The target is a periplasmic protein from Campylobacterales: MKAKVMSLALMLALSSTLFATPPVPTKPQPHIKGVLPEVFNNASFDKKREALKADFKEREAIDKKREELRGKIKALELEKKILEINLQEAKATRDDTKINATLAQIVQQEAKISQEKAKEKQIIAEMEQSAISKINKILGY

The starting design is a 91-residue minibinder: MSEQEKRFAKYEPGSREARLAMAKVLAEYASMAAKVAAMSGEAGERGQEFLNGFQELLALVDVEPDYEALVRRTRQLMKDFDELADEVANQ

Predicted starting complex, target first:
């Protein structure tokens, strides 16, 4: 039985879904992520336009990078699926040496996937923080 | 005896079946440790140490002649990792 393993995997998988009930918005507002509305609203009109253009450019760059990194992860996941087929083949032929070697390869692939997912989160978070900092500087904050 | 140890302990010590079952258990533990190793901070560092340990045991599973020593090392590492997993799950 894998109760402890299931609990750990469930906690790791659910981290993005444990948010409180979102507030009910009265109206959509034009917002720049990580920028206080007061800071934006008090800026000159020229700085407001500059900040919005910078936000669009930064968001576009972040989205492109995220897609690139997720593409790499998908390629690694495909390689793992192929290794899983290789494991099934080794089991069907009762080749103990190949079973053990393929298990080790799957472990290495899973470690690589976990590492790349952690890198994606770190890189995107750093890009978002850098974007927020740049936009706040434009607004004089 | 833990539920996971029973998976290999039910076979004749040192047999082909016992070693194969142990390899499967070790691979599962290594996979869990890899997920913890990808976490930030101390949990990630501890997870990496466990990943290294499970990978080492997995490499030994079909070549180590002292099966009982292999079982003792595996049991201890699994027990220690289960404690880390509980800590992570309770955060």
């Amino acid at each position: 039985m894998k109760a402890k393993v299931m609990s750990l995997a469930l906690m790791l998988a659910l981290s993005s879904t444990l948010f409180a009930t979102p507030p009910v918005p009265t109206k959509p507002q034009p917002h720049i992520k990580g920028v206080l509305p007061e800071v934006f609203n008090n800026a000159s009109f020229d700085k407001k336009r500059e900040a919005l253009k910078a936000d669009f450019k930064e968001r576009e760059a972040i989205d492109k990078k995220r897609e690139e990194l997720r593409g790499k992860i998908k390629a690694l996941e495909l390689e793992k699926k192929i290794l899983e087929i290789n494991l099934q083949e080794a089991k069907a032929t009762r080749d103990d040496t190949k079973i053990n070697a393929t298990l080790a390869q799957i472990v290495q692939q899973e470690a690589k996937i976990s590492q790349e997912k952690a890198k994606e989160k770190q890189i995107i978070a750093e890009m978002e923080q850098s974007a927020i900092s740049k936009i706040n500087k434009i607004l004089g904050y | 005896m833990s539920e996971q140890e029973k998976r290999f302990a039910k076979y004749e010590p040192g047999s082909r079946e016992a070693r194969l079952a142990m390899a499967k258990v070790l691979a599962e533990y290594a996979s869990m440790a890899a997920k913890v190793a990808a976490m930030s901070g101390e949990a990630g560092e501890r997870g990496q140490e466990f990943l290294n340990g499970f990978q080492e045991l997995l490499a030994l599973v079909d070549v180590e002649p002292d099966y009982e020593a292999l079982v003792r090392r595996t049991r201890q590492l699994m027990k220690d990792f289960d404690e880390l997993a509980d800590e992570v799950a309770n955060q």

Every structure and binding effect here is computed, not measured.

Binder helices 2 and 3 lie along a target helix. From helix 2, Arg16 and Leu20 meet target Asp96, Ser31 hydrogen-bonds to target Glu110, and Ala27, Ala30, Ala34 and Ala38 rest against target Leu103, Val107, Ala111 and Ser114, respectively. From helix 3 and the following loop, Gln55, Leu58 and Asp62 reach target Val107, Ala104 and Asn100. This design is the first lead, and all substitutions are in the binder.

## Design 1

Val36→Asn puts an amide on helix 2, where valine grazes target Leu8. With this substitution, predicted affinity falls sharply, and no reliable complex emerges. So slight a contact hardly explains the loss; asparagine may instead destabilize the binder's helix.

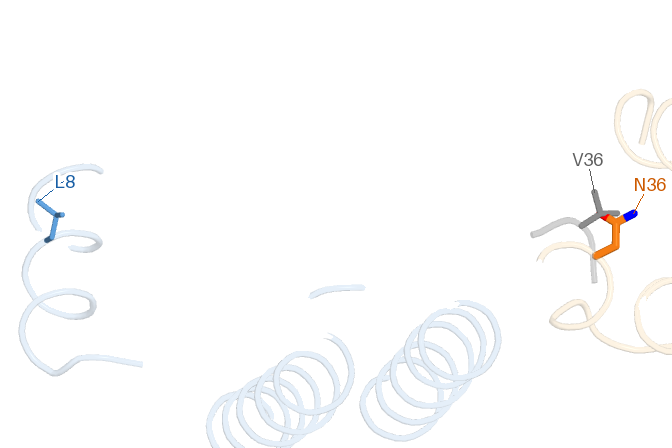
Val36→Asn beside target Leu8, with the old side chain gray, the new one orange and the target blue. The close-ups each come from a single predicted structure, whose polar contacts are dashed; the discussion ignores those that don't recur across predictions.

## Design 2

Glu3→Gln/Leu20→Met changes a helix 1 residue with no lasting target contact and a leucine lying against target Asp96 and Ile99. The computed outcome is a large loss of engagement. The binder's placement becomes uncertain. Flexible methionine may fit less well than leucine, though the two substitutions are not separated.

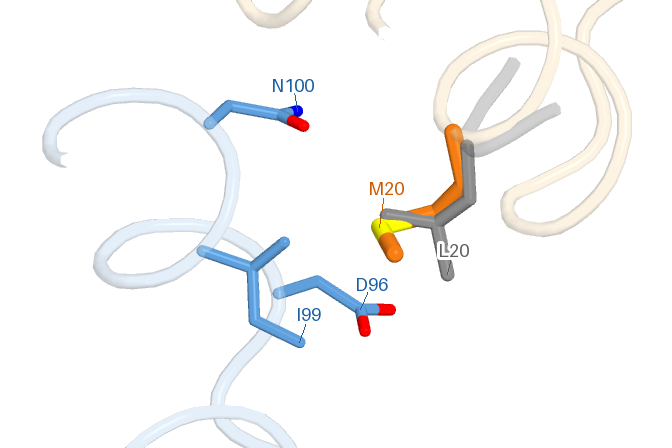
Leu20→Met with target Asp96, Ile99 and Asn100.

## Design 3

Gln55→Leu/Asp62→Asn replaces a glutamine touching target Val107 and a loop aspartate hydrogen-bonded to target Asn100. What the pair produces is much tighter predicted binding, making this the current lead.

Leu55 covers target Ala104 and Val107, Asn62 bonds to the backbone of target Asp96, and binder Lys24 no longer sits near the like-charged target Lys91. Added nonpolar contact and reduced repulsion could both contribute.

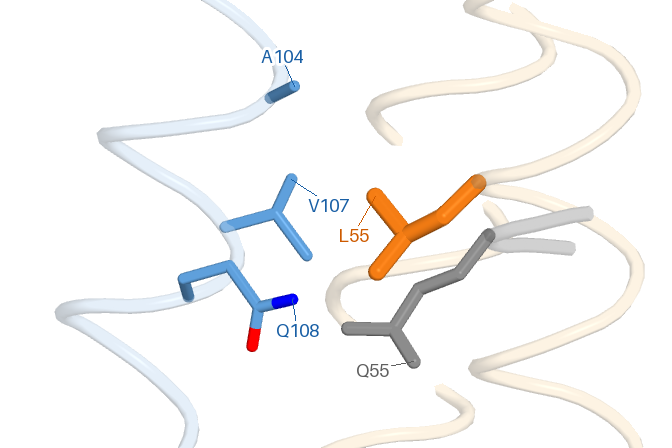
Gln55→Leu with target Ala104, Val107 and Gln108.

## Design 4

Ala34→Arg places a long, charged side chain where a methyl group meets target Ala111. In silico, it should lower affinity greatly. No convincing bound arrangement remains, probably because the helices pass too close to accommodate arginine.

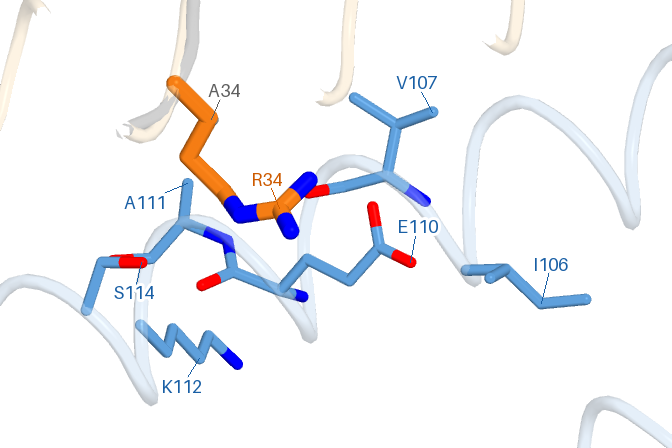
Ala34→Arg overlaid on the lead's pose, near target Glu110, Ala111 and Ser114.

## Design 5

Val71→Ser alters a helix 4 position without a steady target partner. Once it is made, the binder is expected to grip about as tightly as the current lead. Serine also stays out of the interface, and the lead keeps valine.

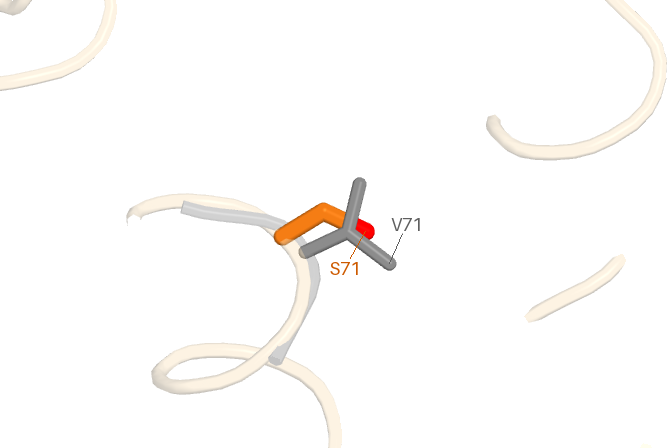
Val71→Ser, with no target residue close enough to draw.

## Design 6

Arg16→Asp reverses the charge of the residue salt-bridged to target Asp96. Through this change, modelled affinity drops steeply, and the binder finds no dependable position. An attraction has likely become a repulsion between two carboxylates.

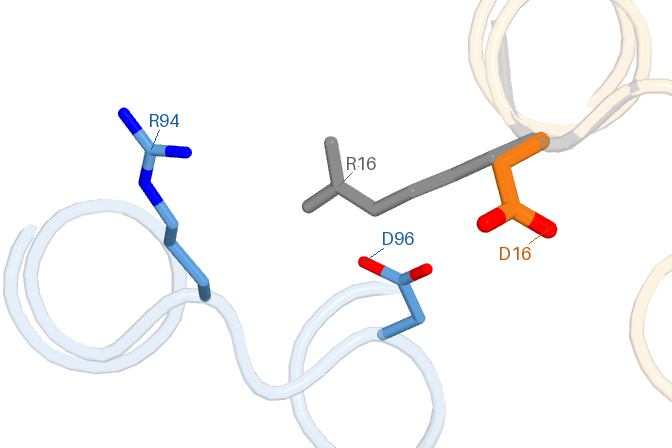
Arg16→Asp overlaid on the lead's pose, near target Arg94 and Asp96.

## Design 7

Ala30→Gly removes the helix 2 methyl group that presses on target Val107. The predicted outcome is an improvement, and this becomes the current lead, retaining Leu55 and Asn62. Gly30 only brushes that valine. Glycine usually costs helix stability, but here the extra room may let the helices settle together more comfortably.

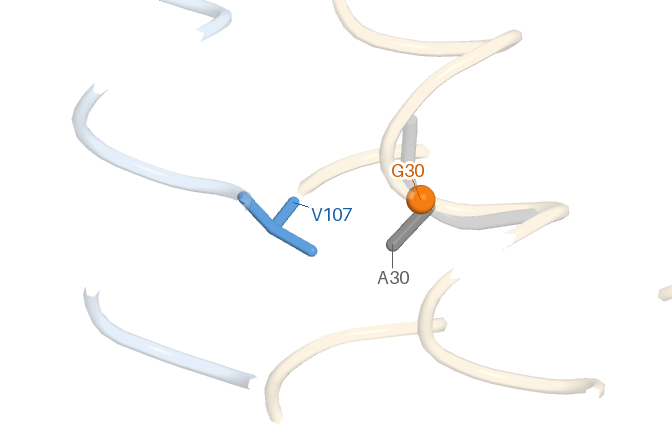
Ala30→Gly opposite target Val107.

## Design 8

Ala34→Tyr sets an aromatic ring where alanine contacts target Ala111. What it produces in the model is far weaker binding, without a well-defined complex. As tyrosine is uncharged, bulk is the likely problem it shares with arginine.

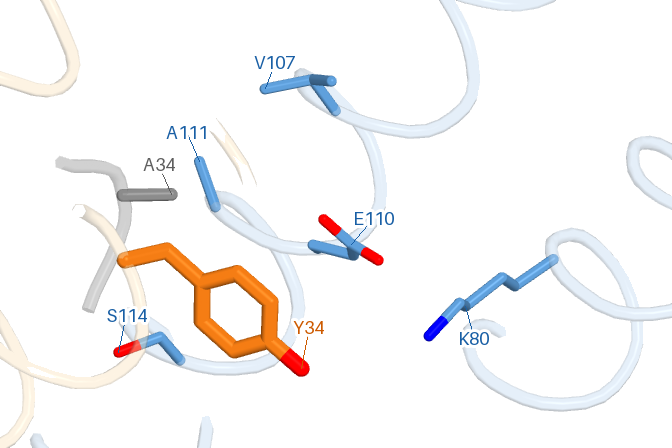
Ala34→Tyr among target Lys80, Val107, Glu110, Ala111 and Ser114.

## Design 9

Leu55→Gln restores the starting residue where leucine now lies against target Ala104, Val107 and Gln108. By computation, it should leave affinity about the same, so Leu55 stays.

Gln55 still touches target Val107 and hydrogen-bonds to the backbone of target Ala104. Ala34 gains contact with target Glu110 as Ser31 loses its bond there, and Leu58 makes a backbone hydrogen bond with target Asn100. Polar contacts may offset the lost packing.

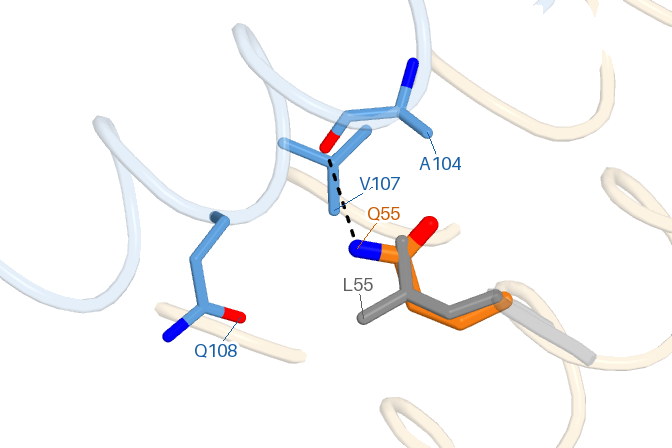
Leu55→Gln with target Ala104, Val107 and Gln108.

## Design 10

Leu20→Tyr/Ser31→Asn enlarges the leucine against target Asp96 and Ile99 and the serine bonded to target Glu110. With both in place, the binder is predicted to hold more loosely than the current lead.

Tyr20 keeps target Ile99 and hydrogen-bonds to target Lys91, while Asn31 merely skims target Ile106, Val107 and Glu110. New contacts elsewhere, including a bond from Arg16 to the backbone of target Arg94, apparently fail to compensate. Either substitution could be responsible.

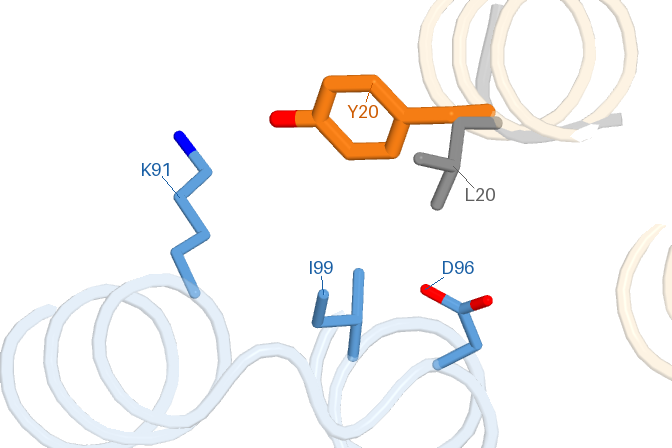
Leu20→Tyr with target Lys91, Asp96 and Ile99.

## Design 11

Ala34→Ser adds a hydroxyl to the side chain facing target Ala111. With this modification, computed affinity holds steady, and the lead keeps alanine. Serine makes the same contact, suggesting that the site accepts some polarity in a small residue.

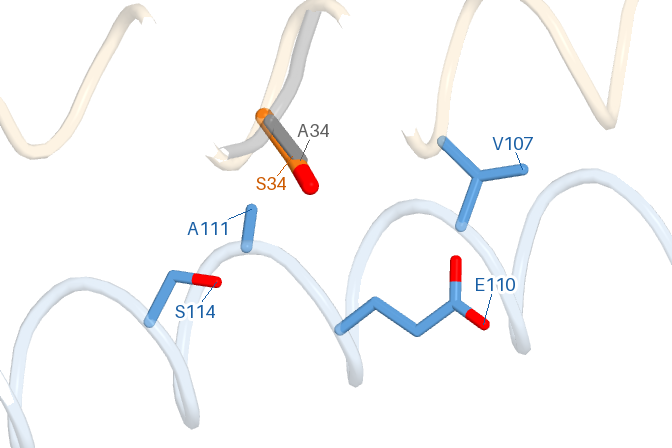
Ala34→Ser among target Val107, Glu110, Ala111 and Ser114.

## Design 12

Asn62→Asp returns a charge to the loop residue bonded to the backbone of target Asp96. The modelled outcome is essentially no change, and Asn62 stays. Aspartate finds another partner in target Thr97. Each half of design 3 has now been undone separately at little cost; perhaps either suffices once Gly30 is present.

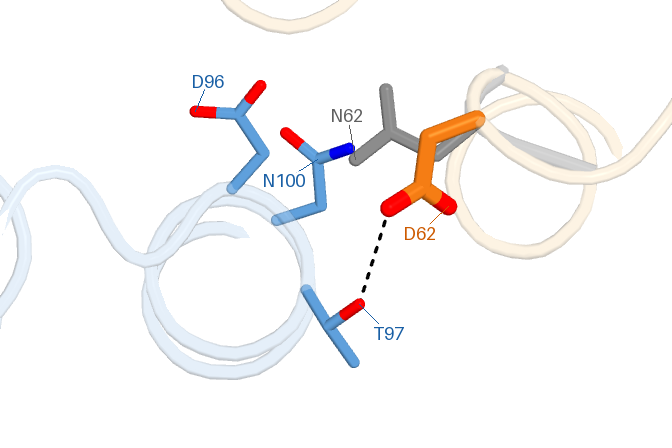
Asn62→Asp with target Asp96, Thr97 and Asn100.

## Design 13

Ala27→Ile/Gly30→Met adds hydrophobic bulk where alanine meets target Leu103 and glycine grazes target Val107. What follows is much weaker predicted binding, with no trustworthy docking. Crowding at one or both positions probably holds the helices apart.

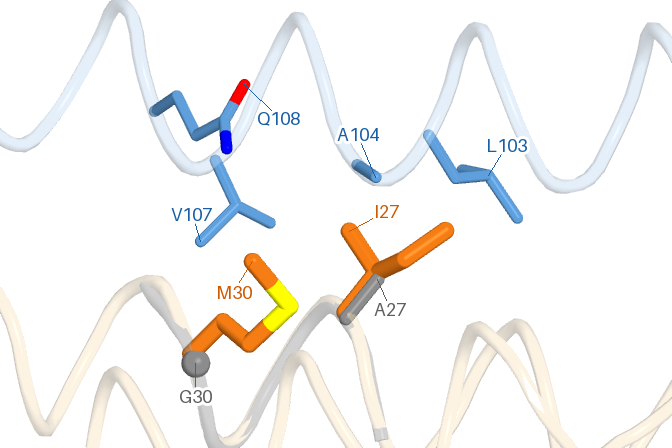
Ala27→Ile/Gly30→Met overlaid on the lead's pose, near target Leu103, Ala104, Val107 and Gln108.

## Design 14

Gly30→Ala/Asn62→Arg changes the glycine beside target Val107 and the asparagine bonded to the backbone of target Asp96. In silico, the pair should lower affinity.

Arg62 forms a salt bridge with target Asp96, hydrogen-bonds to target Thr97 and touches target Asn100. Ala30 again presses on target Val107, while Leu55 loses target Gln108. Undoing design 7 may account for the decline, leaving arginine's own effect unclear.

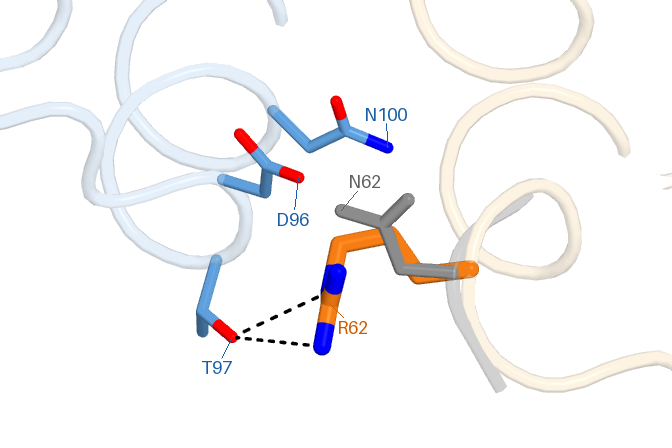
Asn62→Arg with target Asp96, Thr97 and Asn100.

## Design 15

Val61→Thr swaps a methyl for a hydroxyl on helix 3, in faint contact with target Asn100. Once it is made, the predicted grip roughly matches that of the current lead, which keeps valine. Thr61 and Asn62 both hydrogen-bond to target Asn100, but such bonds may only replace ones to water.

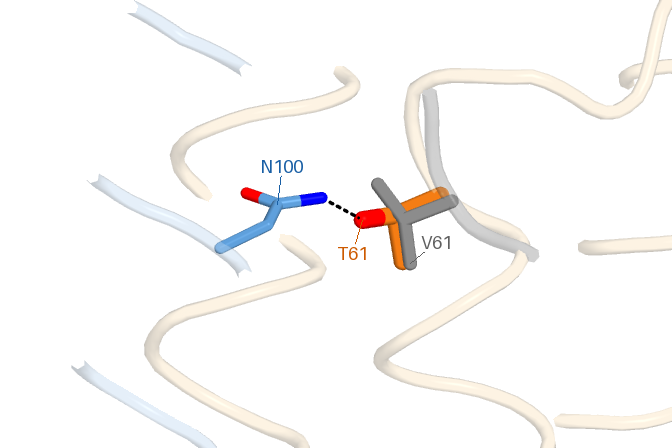
Val61→Thr beside target Asn100.

## Design 16

Gly30→Val introduces a branched side chain where glycine just reaches target Val107. Through this substitution, expected affinity falls heavily, and the complex is no longer well defined. The order of glycine, then alanine, then valine suggests very little room here.

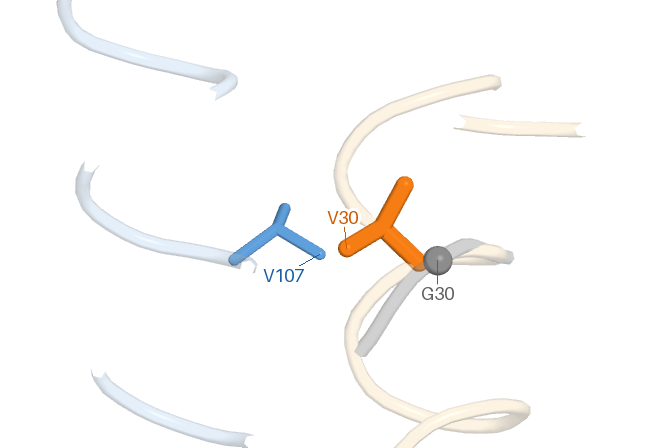
Gly30→Val overlaid on the lead's pose, opposite target Val107.

## Design 17

Ala27→Met/Ala34→Trp enlarges the alanines resting on target Leu103 and Ala111. The outcome for predicted engagement is a severe loss, with no reliable placement. Tryptophan fits the pattern of crowding at position 34, so little can be inferred about methionine.

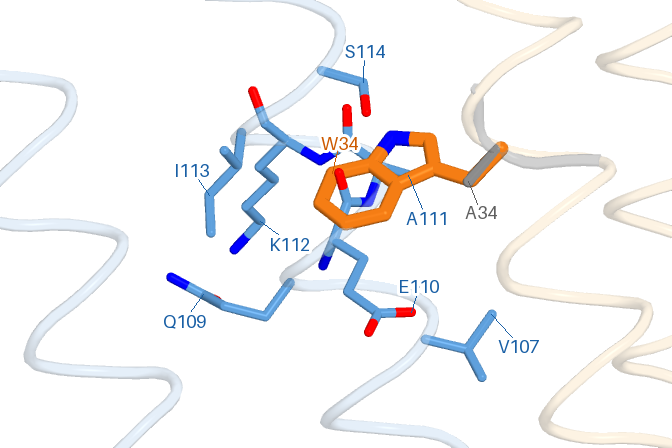
Ala34→Trp overlaid on the lead's pose, near target Val107, Glu110, Ala111 and Ser114.

## Design 18

Lys24→Glu/Ala34→Arg reverses a helix 2 charge at the edge of target Leu103 and replaces the alanine against target Ala111. What this yields is far weaker computed binding and an uncertain complex. Arg34 alone did likewise in design 4, and Glu24 evidently offers no rescue.

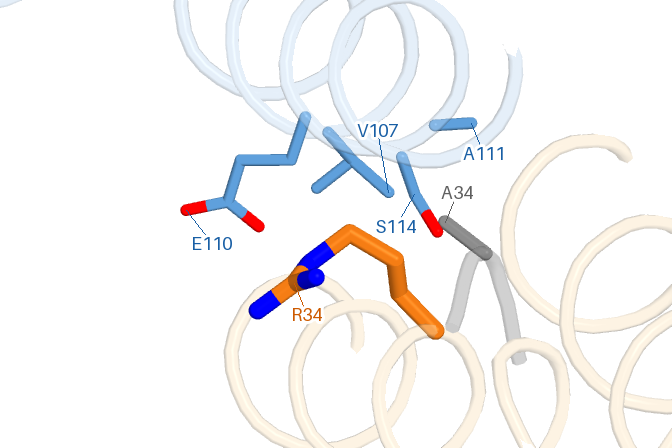
Ala34→Arg among target Val107, Glu110, Ala111 and Ser114.

## Design 19

Arg16→Lys/Gln48→Val exchanges the arginine paired with target Asp96 and a helix 3 glutamine lacking steady target contact. In silico, these should reduce affinity greatly.

Lys16 scarcely reaches target Asp96 and the salt bridge is gone, while Val48 stays clear of the target. Arginine's length and forked tip may matter beyond its charge, though valine could also weaken helix 3.

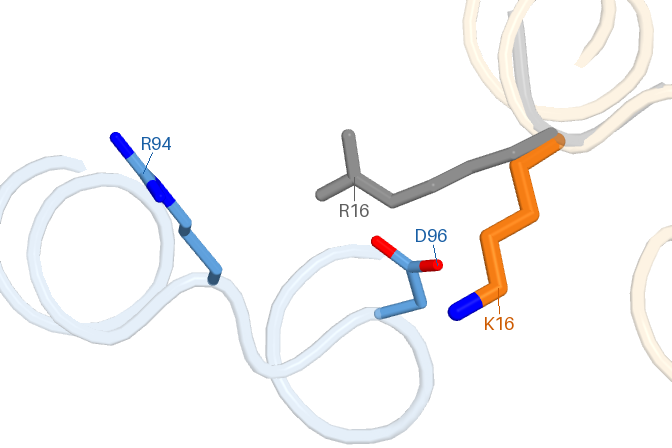
Arg16→Lys with target Arg94 and Asp96.

## Final lead and target preferences

The best is design 7, carrying Ala30→Gly/Gln55→Leu/Asp62→Asn: MSEQEKRFAKYEPGSREARLAMAKVLAEYGSMAAKVAAMSGEAGERGQEFLNGFLELLALVNVEPDYEALVRRTRQLMKDFDELADEVANQ

It is predicted to bind far better than the start, with a confidently modelled interface.

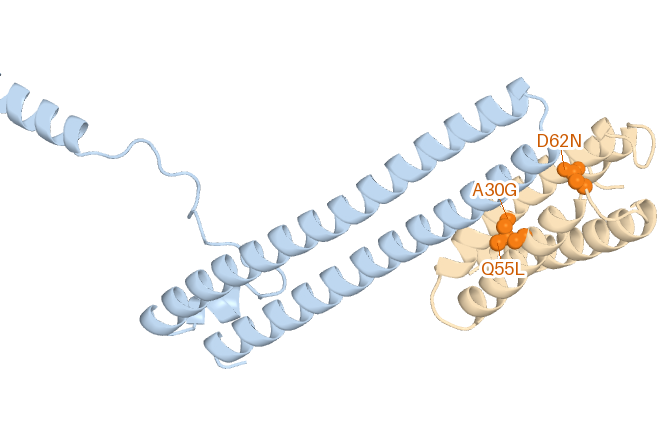
The final complex, with the target pale blue, the binder pale orange and side chains differing from the start as orange spheres.

The predictions favor a flat helix 2 face against target Leu103, Val107 and Ala111: glycine at binder position 30, alanine or serine at 34, and probably alanine at 27, which is changed only in pairs. They favor Arg16 for its salt bridge to target Asp96 and, less certainly, Leu20 against target Ile99 and Ser31 bonded to target Glu110.

Binder positions 55 and 62 are more forgiving. Leucine and asparagine are favored together over the starting pair, though either can revert alone in the final lead. The changes to avoid are bulk at 30 or 34, a negative charge at 16, and asparagine in place of Val36.